# Side-chain replacements in a minibinder against a YceI family protein

A tryptophan on a target loop, joined by a tyrosine and several phenylalanines, gave this site its aromatic character. The target was a YceI family protein from Actinomycetota, and facing it was a minibinder of 71 residues. Nobody measured binding here: every structure and every outcome came from computational prediction.

Target sequence: MATATQPLSGVYSVDPVHSSFGFAVKYMGVTTFKGTLDDVDATLTVTDGVAQLDGAAVVESISIRTPEQFRQHVLGDEFFAVEQHPHVTFSSDSVTLADDGSVTVGGRLTIRGVTKPVTATGTWSPEAELFGQRKAALAIAATVDRTDFGLNWNADLPTGGKALADDVTLTIELTLVAQGAGAGD

Starting binder: NALLARLQELQRQEAIFDRNFKLLMQSLQRQGGEDPKIAKKMFLHEQMAENAKEDIQRQIQEVIEEMERQQ

A model of the two together, with the target as the first chain:
């Protein structure tokens, strides 16, 4: 018998094994410097059709692991300043889960202690039962200007322009696991 | 064909990247490669370049492998 799909209702927590936070920025005008924050937590709460998304990613979980000197520069005061700002955090002001599978999320993103509005868009999947768990998914992306958050590290290229673009693409993929008894509202 | 065009574009991008990186490193070296602040910038760009180069080389290899499968 096929498992019925349901709209989202109640509280969902992220499955960190199947969830990700990625970043990408243009480098040297043509290529991409990219990485991830591997320790991601999030909660989606849907009450009477009104959704709230809250999330955090641990800066120290950045995929830059070696060499240690590079890692320490990225975690240090010129970049993330991890000792003062250990998390990237997000709190939504709006979450629109459309029937066509599209999603728009507006909210406040905090990086390096600076909070700015951001809009992310993407897709969502309704709840389905998988391996005895009720799961849903969000896959969203946003573009932010890293200099708005004080991430100003760069260099002038002798050929013109900058080594690193200001715009950073953030890609967030969340596998959401329903908590407790589901509500078929 | 579309795969050949994609490969040529990736190779062009790699050449532009290599040139920009080389010129930047030469410029930093001339500014004072033994200055700790300059040496740190050079080191950071070397690490970022390795990340970006690995990505574009992976893309090139994927296209080459697909072209070989179609032959």
């Amino acid at each position: 018998m096929a498992t019925a799909t349901q709209p989202l209702s109640g509280v969902y927590s992220v499955d960190p094994v199947h969830s990700s936070f990625g970043f990408a920025v243009k480098y040297m005008g043509v290529t991409t410097f990219k990485g991830t924050l591997d320790d991601v937590d999030a909660t989606l709460t849907v009450t009477d059709g009104v959704a709230q998304l809250d999330g955090a990613a641990v800066v120290e979980s950045i995929s830059i692991r070696t060499p240690e000197q590079f890692r320490q520069h990225v975690l240090g005061d010129e970049f993330f300043a991890v000792e003062q700002h250990p998390h990237v955090t997000f709190s939504s002001d709006s979450v629109t889960l459309a029937d066509d599978g599209s999603v728009t999320v507006g909210g406040r993103l905090t990086i390096r202690g600076v909070t700015k509005p951001v809009t992310a868009t993407g897709t969502w999947s309704p709840e389905a039962e998988l391996f005895g768990q009720r799961k849903a998914a969000l896959a969203i992306a946003a573009t932010v200007d890293r200099t708005d958050f004080g991430l100003n590290w760069n260099a002038d290229l002798p050929t013109g322009g900058k080594a690193l673009a200001d715009d950073v693409t953030l890609t967030i993929e969340l596998t959401l696991v329903a908590q407790g008894a589901g509500a078929g509202d | 064909n579309a795969l050949l065009a994609r490969l040529q574009e990736l190779q062009r991008q790699e050449a532009i990247f290599d040139r920009n990186f080389k010129l930047l490193m030469q410029s930093l070296q001339r500014q004072g490669g033994e200055d700790p602040k300059i040496a740190k910038k050079m080191f950071l760009h070397e690490q970022m370049a390795e990340n970006a180069k690995e990505d574009i080389q992976r893309q090139i290899q994927e296209v080459i492998e697909e072209m070989e499968r179609q032959q």

The binder's first helix lay along target Met28 and Val30, while its second faced target Trp153, Tyr27, Phe33 and Phe70. Each mutant was built on and compared with the template, meaning the best design so far.

## L24E and M48L

The pair L24E and M48L was predicted to be harmless but no better, so the template stayed. On helix 1, Glu24 kept target Met28 and Leu157 and traded Ala155 for Pro158. On helix 2, Leu48 held target Tyr27, Phe33 and Trp153 but lost Phe70 and Leu164. Perhaps enough nonpolar contact survived.

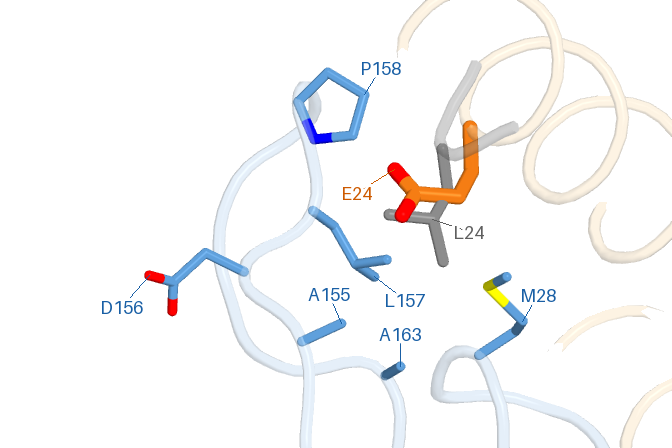
L24E near target Met28, Leu157 and Pro158, with the old side chain gray, the new one orange and target residues blue. In every panel, a dashed line is a polar contact in that particular model; the text follows the consensus of the predictions, so the two can differ.

## F43N and D55M

Combining F43N with D55M was predicted to be very harmful. Binder Phe43 had rested against target Gln69, Phe70 and His73, whereas asparagine only grazed Gln69. Met55 still met target Lys34 but could not form aspartate's salt bridge. Either loss could have been responsible.

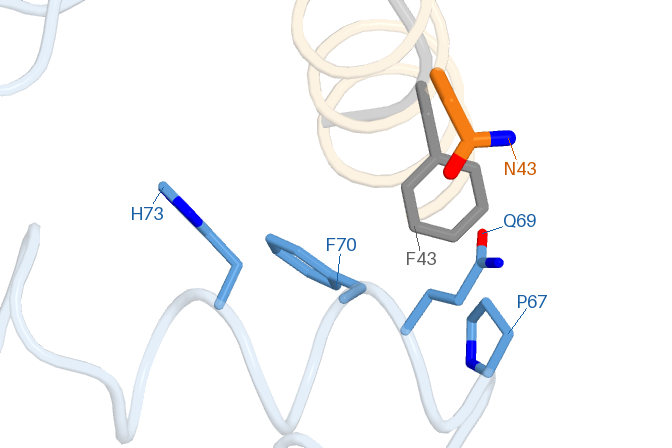
F43N beside target Pro67, Gln69, Phe70 and His73.

## M48G

The prediction for M48G was harmful. Methionine had reached among target Tyr27, Phe33, Phe70, Trp153 and Leu164; glycine hardly met the first three. Removing the side chain probably left a hydrophobic hollow empty, and glycine also tends to loosen helices.

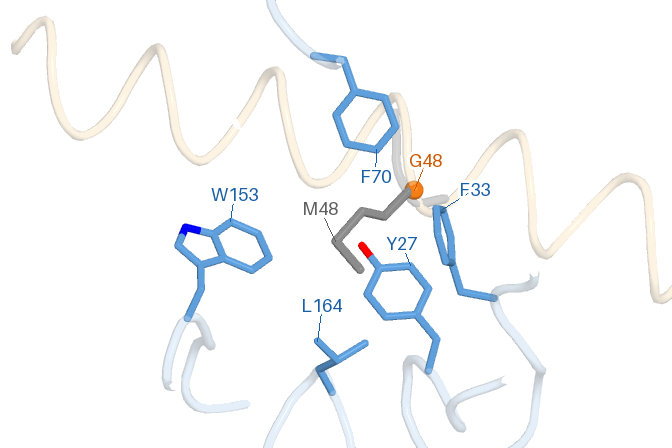
M48G among target Tyr27, Phe33, Phe70, Trp153 and Leu164.

## S27Q and A49L

The mutant carrying S27Q and A49L was predicted to be harmful. Binder Gln27 leaned on target Pro158 more fully than serine had, while Leu49, like alanine, only brushed target Tyr27. These contacts did not explain the decline.

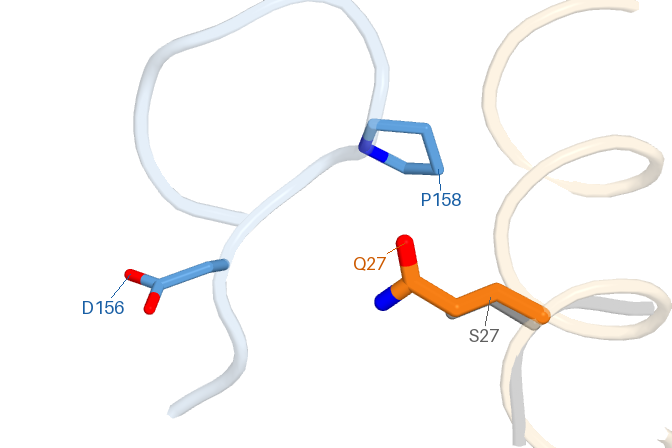
S27Q near target Asp156 and Pro158.

## A52H

A52H, on helix 2, came out as harmful in the prediction. Alanine had sat lightly beside target Tyr27, Thr31 and Thr32, and histidine settled against Thr31. Binder His45 gained contacts, but Gln13 lost target Val30 and Phe43 lost target His73. The larger ring may have shifted how the helices sat.

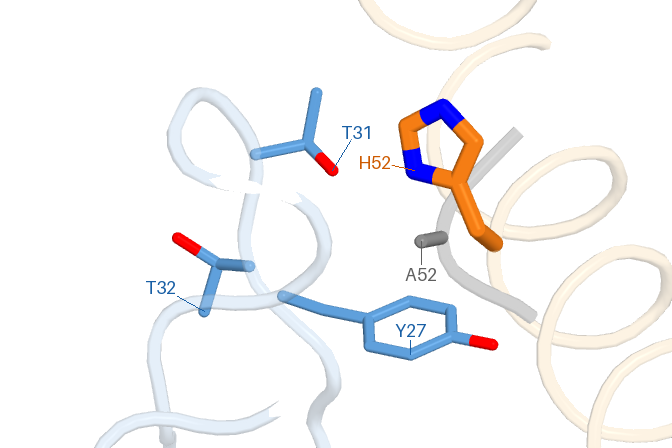
A52H beside target Tyr27, Thr31 and Thr32.

## K40S and F43S

Together, K40S and F43S were predicted to be harmful. Binder Lys40 had touched target His73 and formed a salt bridge with Glu78, while Phe43 had covered the target's helix. Neither serine kept a lasting contact. Both were presumably too short, though their separate costs remained unknown.

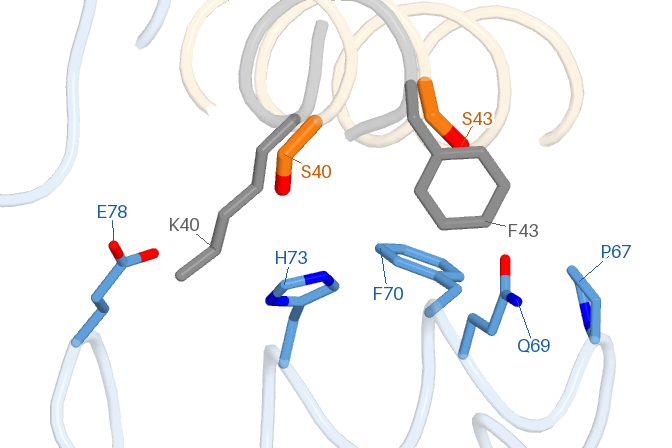
F43S and K40S with target Pro67, Gln69, Phe70, His73 and Glu78.

## N51W and D55Q

A harmful effect was predicted for N51W with D55Q. Trp51 preserved asparagine's contact with target Phe33 and its hydrogen bond to the Lys34 backbone, and added Ile64. Gln55, however, let go of Lys34, and contacts with target Val30, Leu157 and Phe70 slipped elsewhere. The missing salt bridge, the added bulk or both may have mattered.

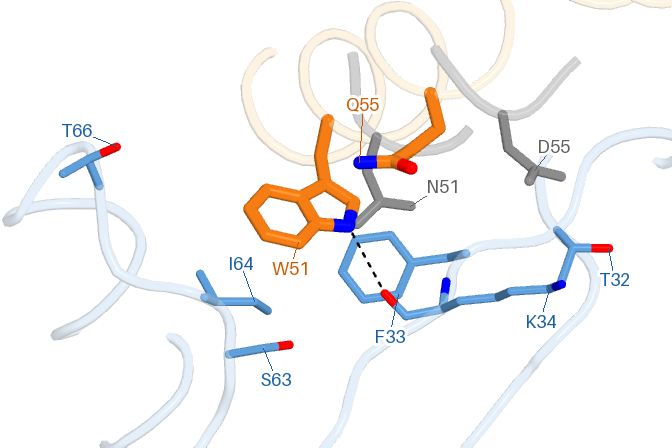
N51W and D55Q near target Phe33, Lys34 and Ile64.

## Q47F and M48L

Pairing Q47F with M48L was predicted to be harmful. Phe47 added target Thr66 to glutamine's partners, Pro67 and Phe70. Leu48 lost target Leu164, and binder Phe43 came off Phe70, among other shifts. Since leucine had been tolerated alongside L24E, suspicion fell on Phe47, although no mutant tested it alone.

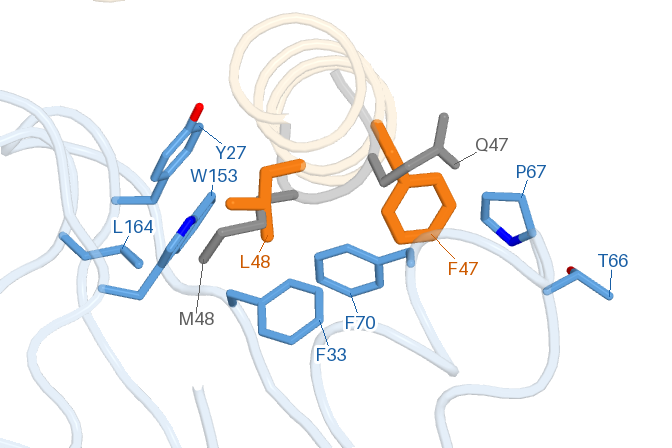
M48L and Q47F with target Tyr27, Phe33, Thr66, Pro67, Phe70 and Trp153.

## F21A

F21A was predicted to be helpful, and this mutant became the template. The helix 1 phenylalanine had lain against target Met28, which alanine scarcely reached. Its helix also lost other contacts, including Asn20's hydrogen bond to the Met28 backbone. Meanwhile, binder Lys41, His45 and Met48 gained packing with target Ala155, Tyr27 and Phe79, respectively. Better seating of helix 2 may have outweighed the losses.

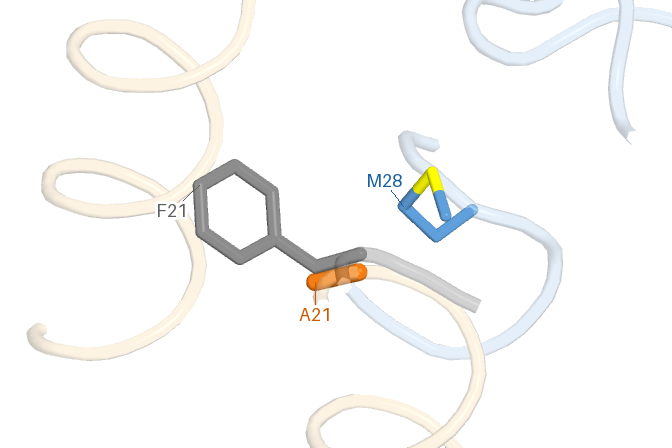
F21A beside target Met28.

## A21F and H45N

The replacements A21F and H45N were predicted to be helpful, and both were carried forward. Phe21 returned to target Met28, and helix 1 recovered its lost contacts. Asn45 hydrogen-bonded to target Tyr27, as histidine had, added a backbone hydrogen bond there, and rested against Trp153 instead of Tyr27 and Met28.

This new template differed from the start only by H45N, which isolated the benefit of asparagine. Its compact amide probably fitted better between the target's rings. Whether restoring Phe21 also helped was unresolved.

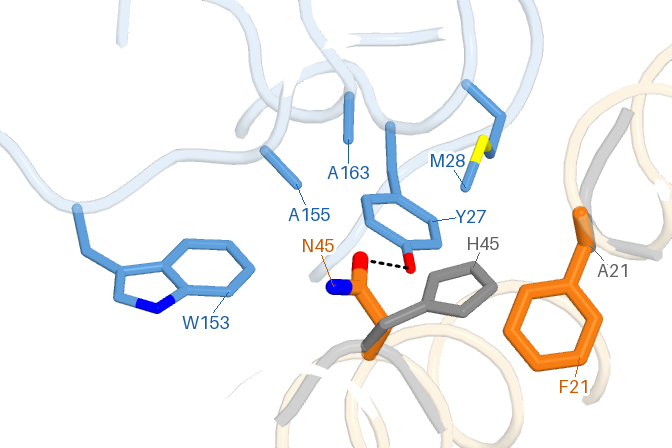
H45N and A21F near target Tyr27, Met28 and Trp153.

## S27A

S27A was predicted to be harmless, without any gain, and was not kept. Both serine and alanine merely skimmed target Pro158, suggesting that the hydroxyl did little at this edge of the interface.

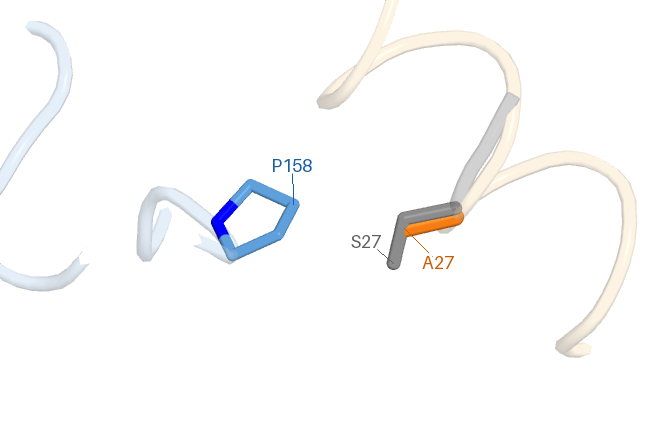
S27A beside target Pro158.

## F17H

The helix 1 replacement F17H was predicted to be helpful and joined the template. Histidine retained phenylalanine's packing against target Tyr27, Met28 and Thr31, and added a hydrogen bond to Thr31. Binder Ala49 also settled onto Tyr27. A ring bearing nitrogens plausibly suited this partly polar patch better than a hydrocarbon ring.

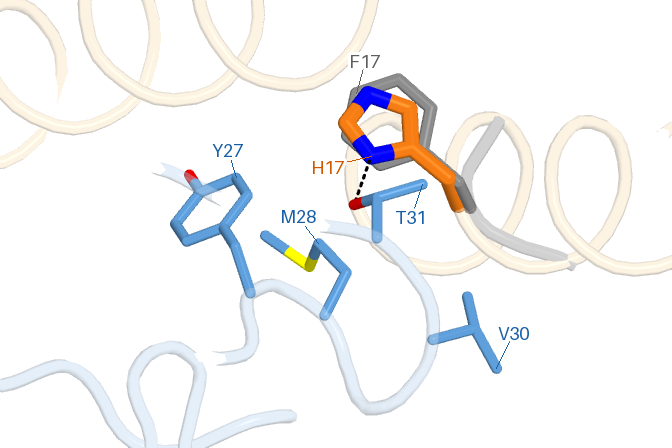
F17H with target Tyr27, Met28, Val30 and Thr31.

## A49I

For A49I, the predicted effect was severely harmful. Isoleucine touched target Tyr27, just as alanine had, but neighboring binder Met48 lost target Leu164. That modest change hardly explained so large a decline. Together with the earlier mutant containing A49L, it suggested little room for a branched side chain here.

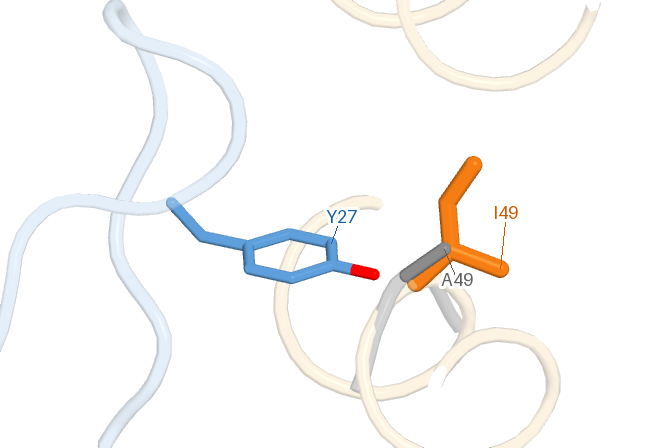
A49I beside target Tyr27.

## N51F

N51F emerged from the prediction as harmless, leaving the template unchanged. Phenylalanine kept target Phe33 and reached Ile64 and Phe70, but gave up the hydrogen bond to the Lys34 backbone. The added nonpolar contact may have roughly repaid that loss.

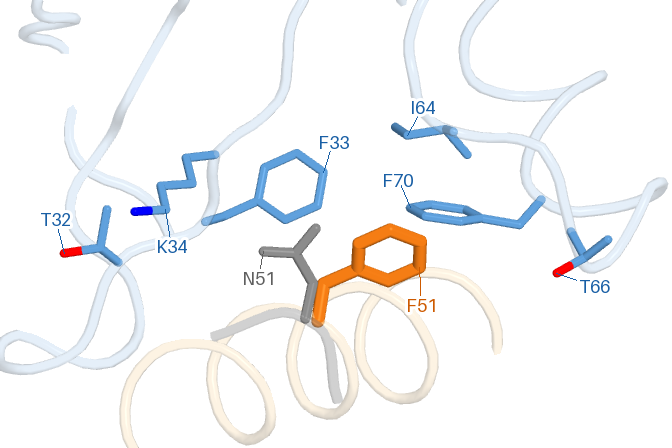
N51F among target Phe33, Lys34, Ile64 and Phe70.

## M48Y

M48Y was predicted to be neutral, so methionine stayed. Tyrosine occupied much the same hollow, losing target Phe79 but hydrogen-bonding to His73. Binder Lys40 and Phe43 both came away from His73, and Lys41 from target Ala155. Gains and losses apparently balanced.

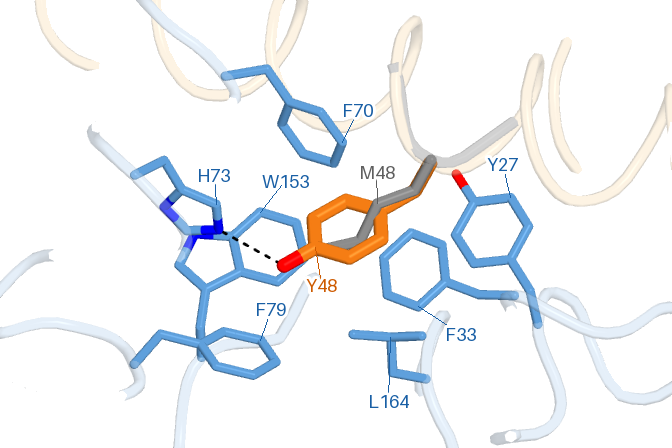
M48Y among target Tyr27, Phe33, Phe70, His73, Phe79 and Trp153.

## R19N

The replacement R19N was predicted to be harmless and was not adopted. On helix 1, arginine had only grazed target Thr159, and asparagine found no steady partner, so there was probably little to lose.

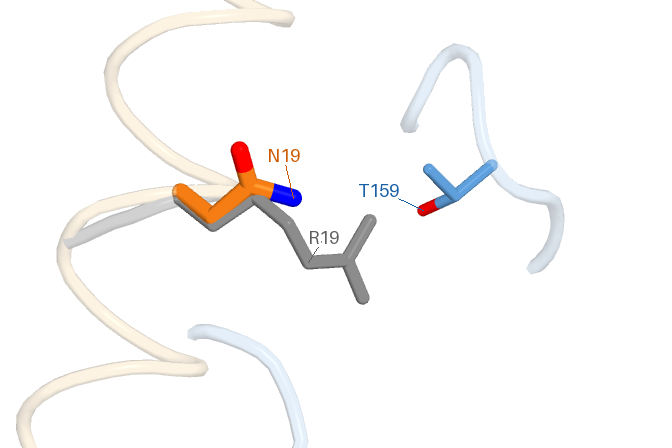
R19N near target Thr159.

## F17H and H45N in the final design

The best design carried F17H and H45N. It was predicted to be far better than the start, with a confidently modelled interface.

Final binder: NALLARLQELQRQEAIHDRNFKLLMQSLQRQGGEDPKIAKKMFLNEQMAENAKEDIQRQIQEVIEEMERQQ

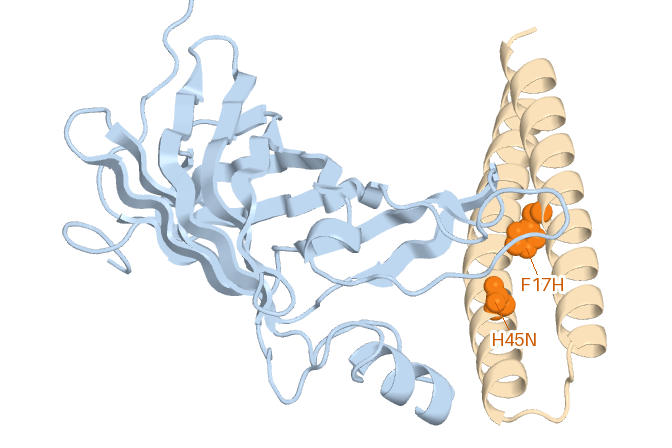
The whole final complex, with the target pale blue, the binder pale orange, and the F17H and H45N side chains as orange spheres.

So what did this target want? The predictions favored a hydrophobic face on helix 2, with binder Phe43, Leu44 and Met48 against the target's aromatic cluster. Position 48 called for a substantial side chain, with tyrosine serving as well as methionine. Nearby, they favored polar groups that both packed and hydrogen-bonded: His17 toward target Thr31, and Asn45 between target Tyr27 and Trp153.

They also favored keeping the salt bridges from binder Lys40 to target Glu78 and from binder Asp55 to target Lys34, although these positions, like Phe43, were changed only in pairs. What they disfavored was stripping the large side chains from the hydrophobic face, or adding bulk at binder positions 49 and 52, where alanines lay close against the target's Tyr27.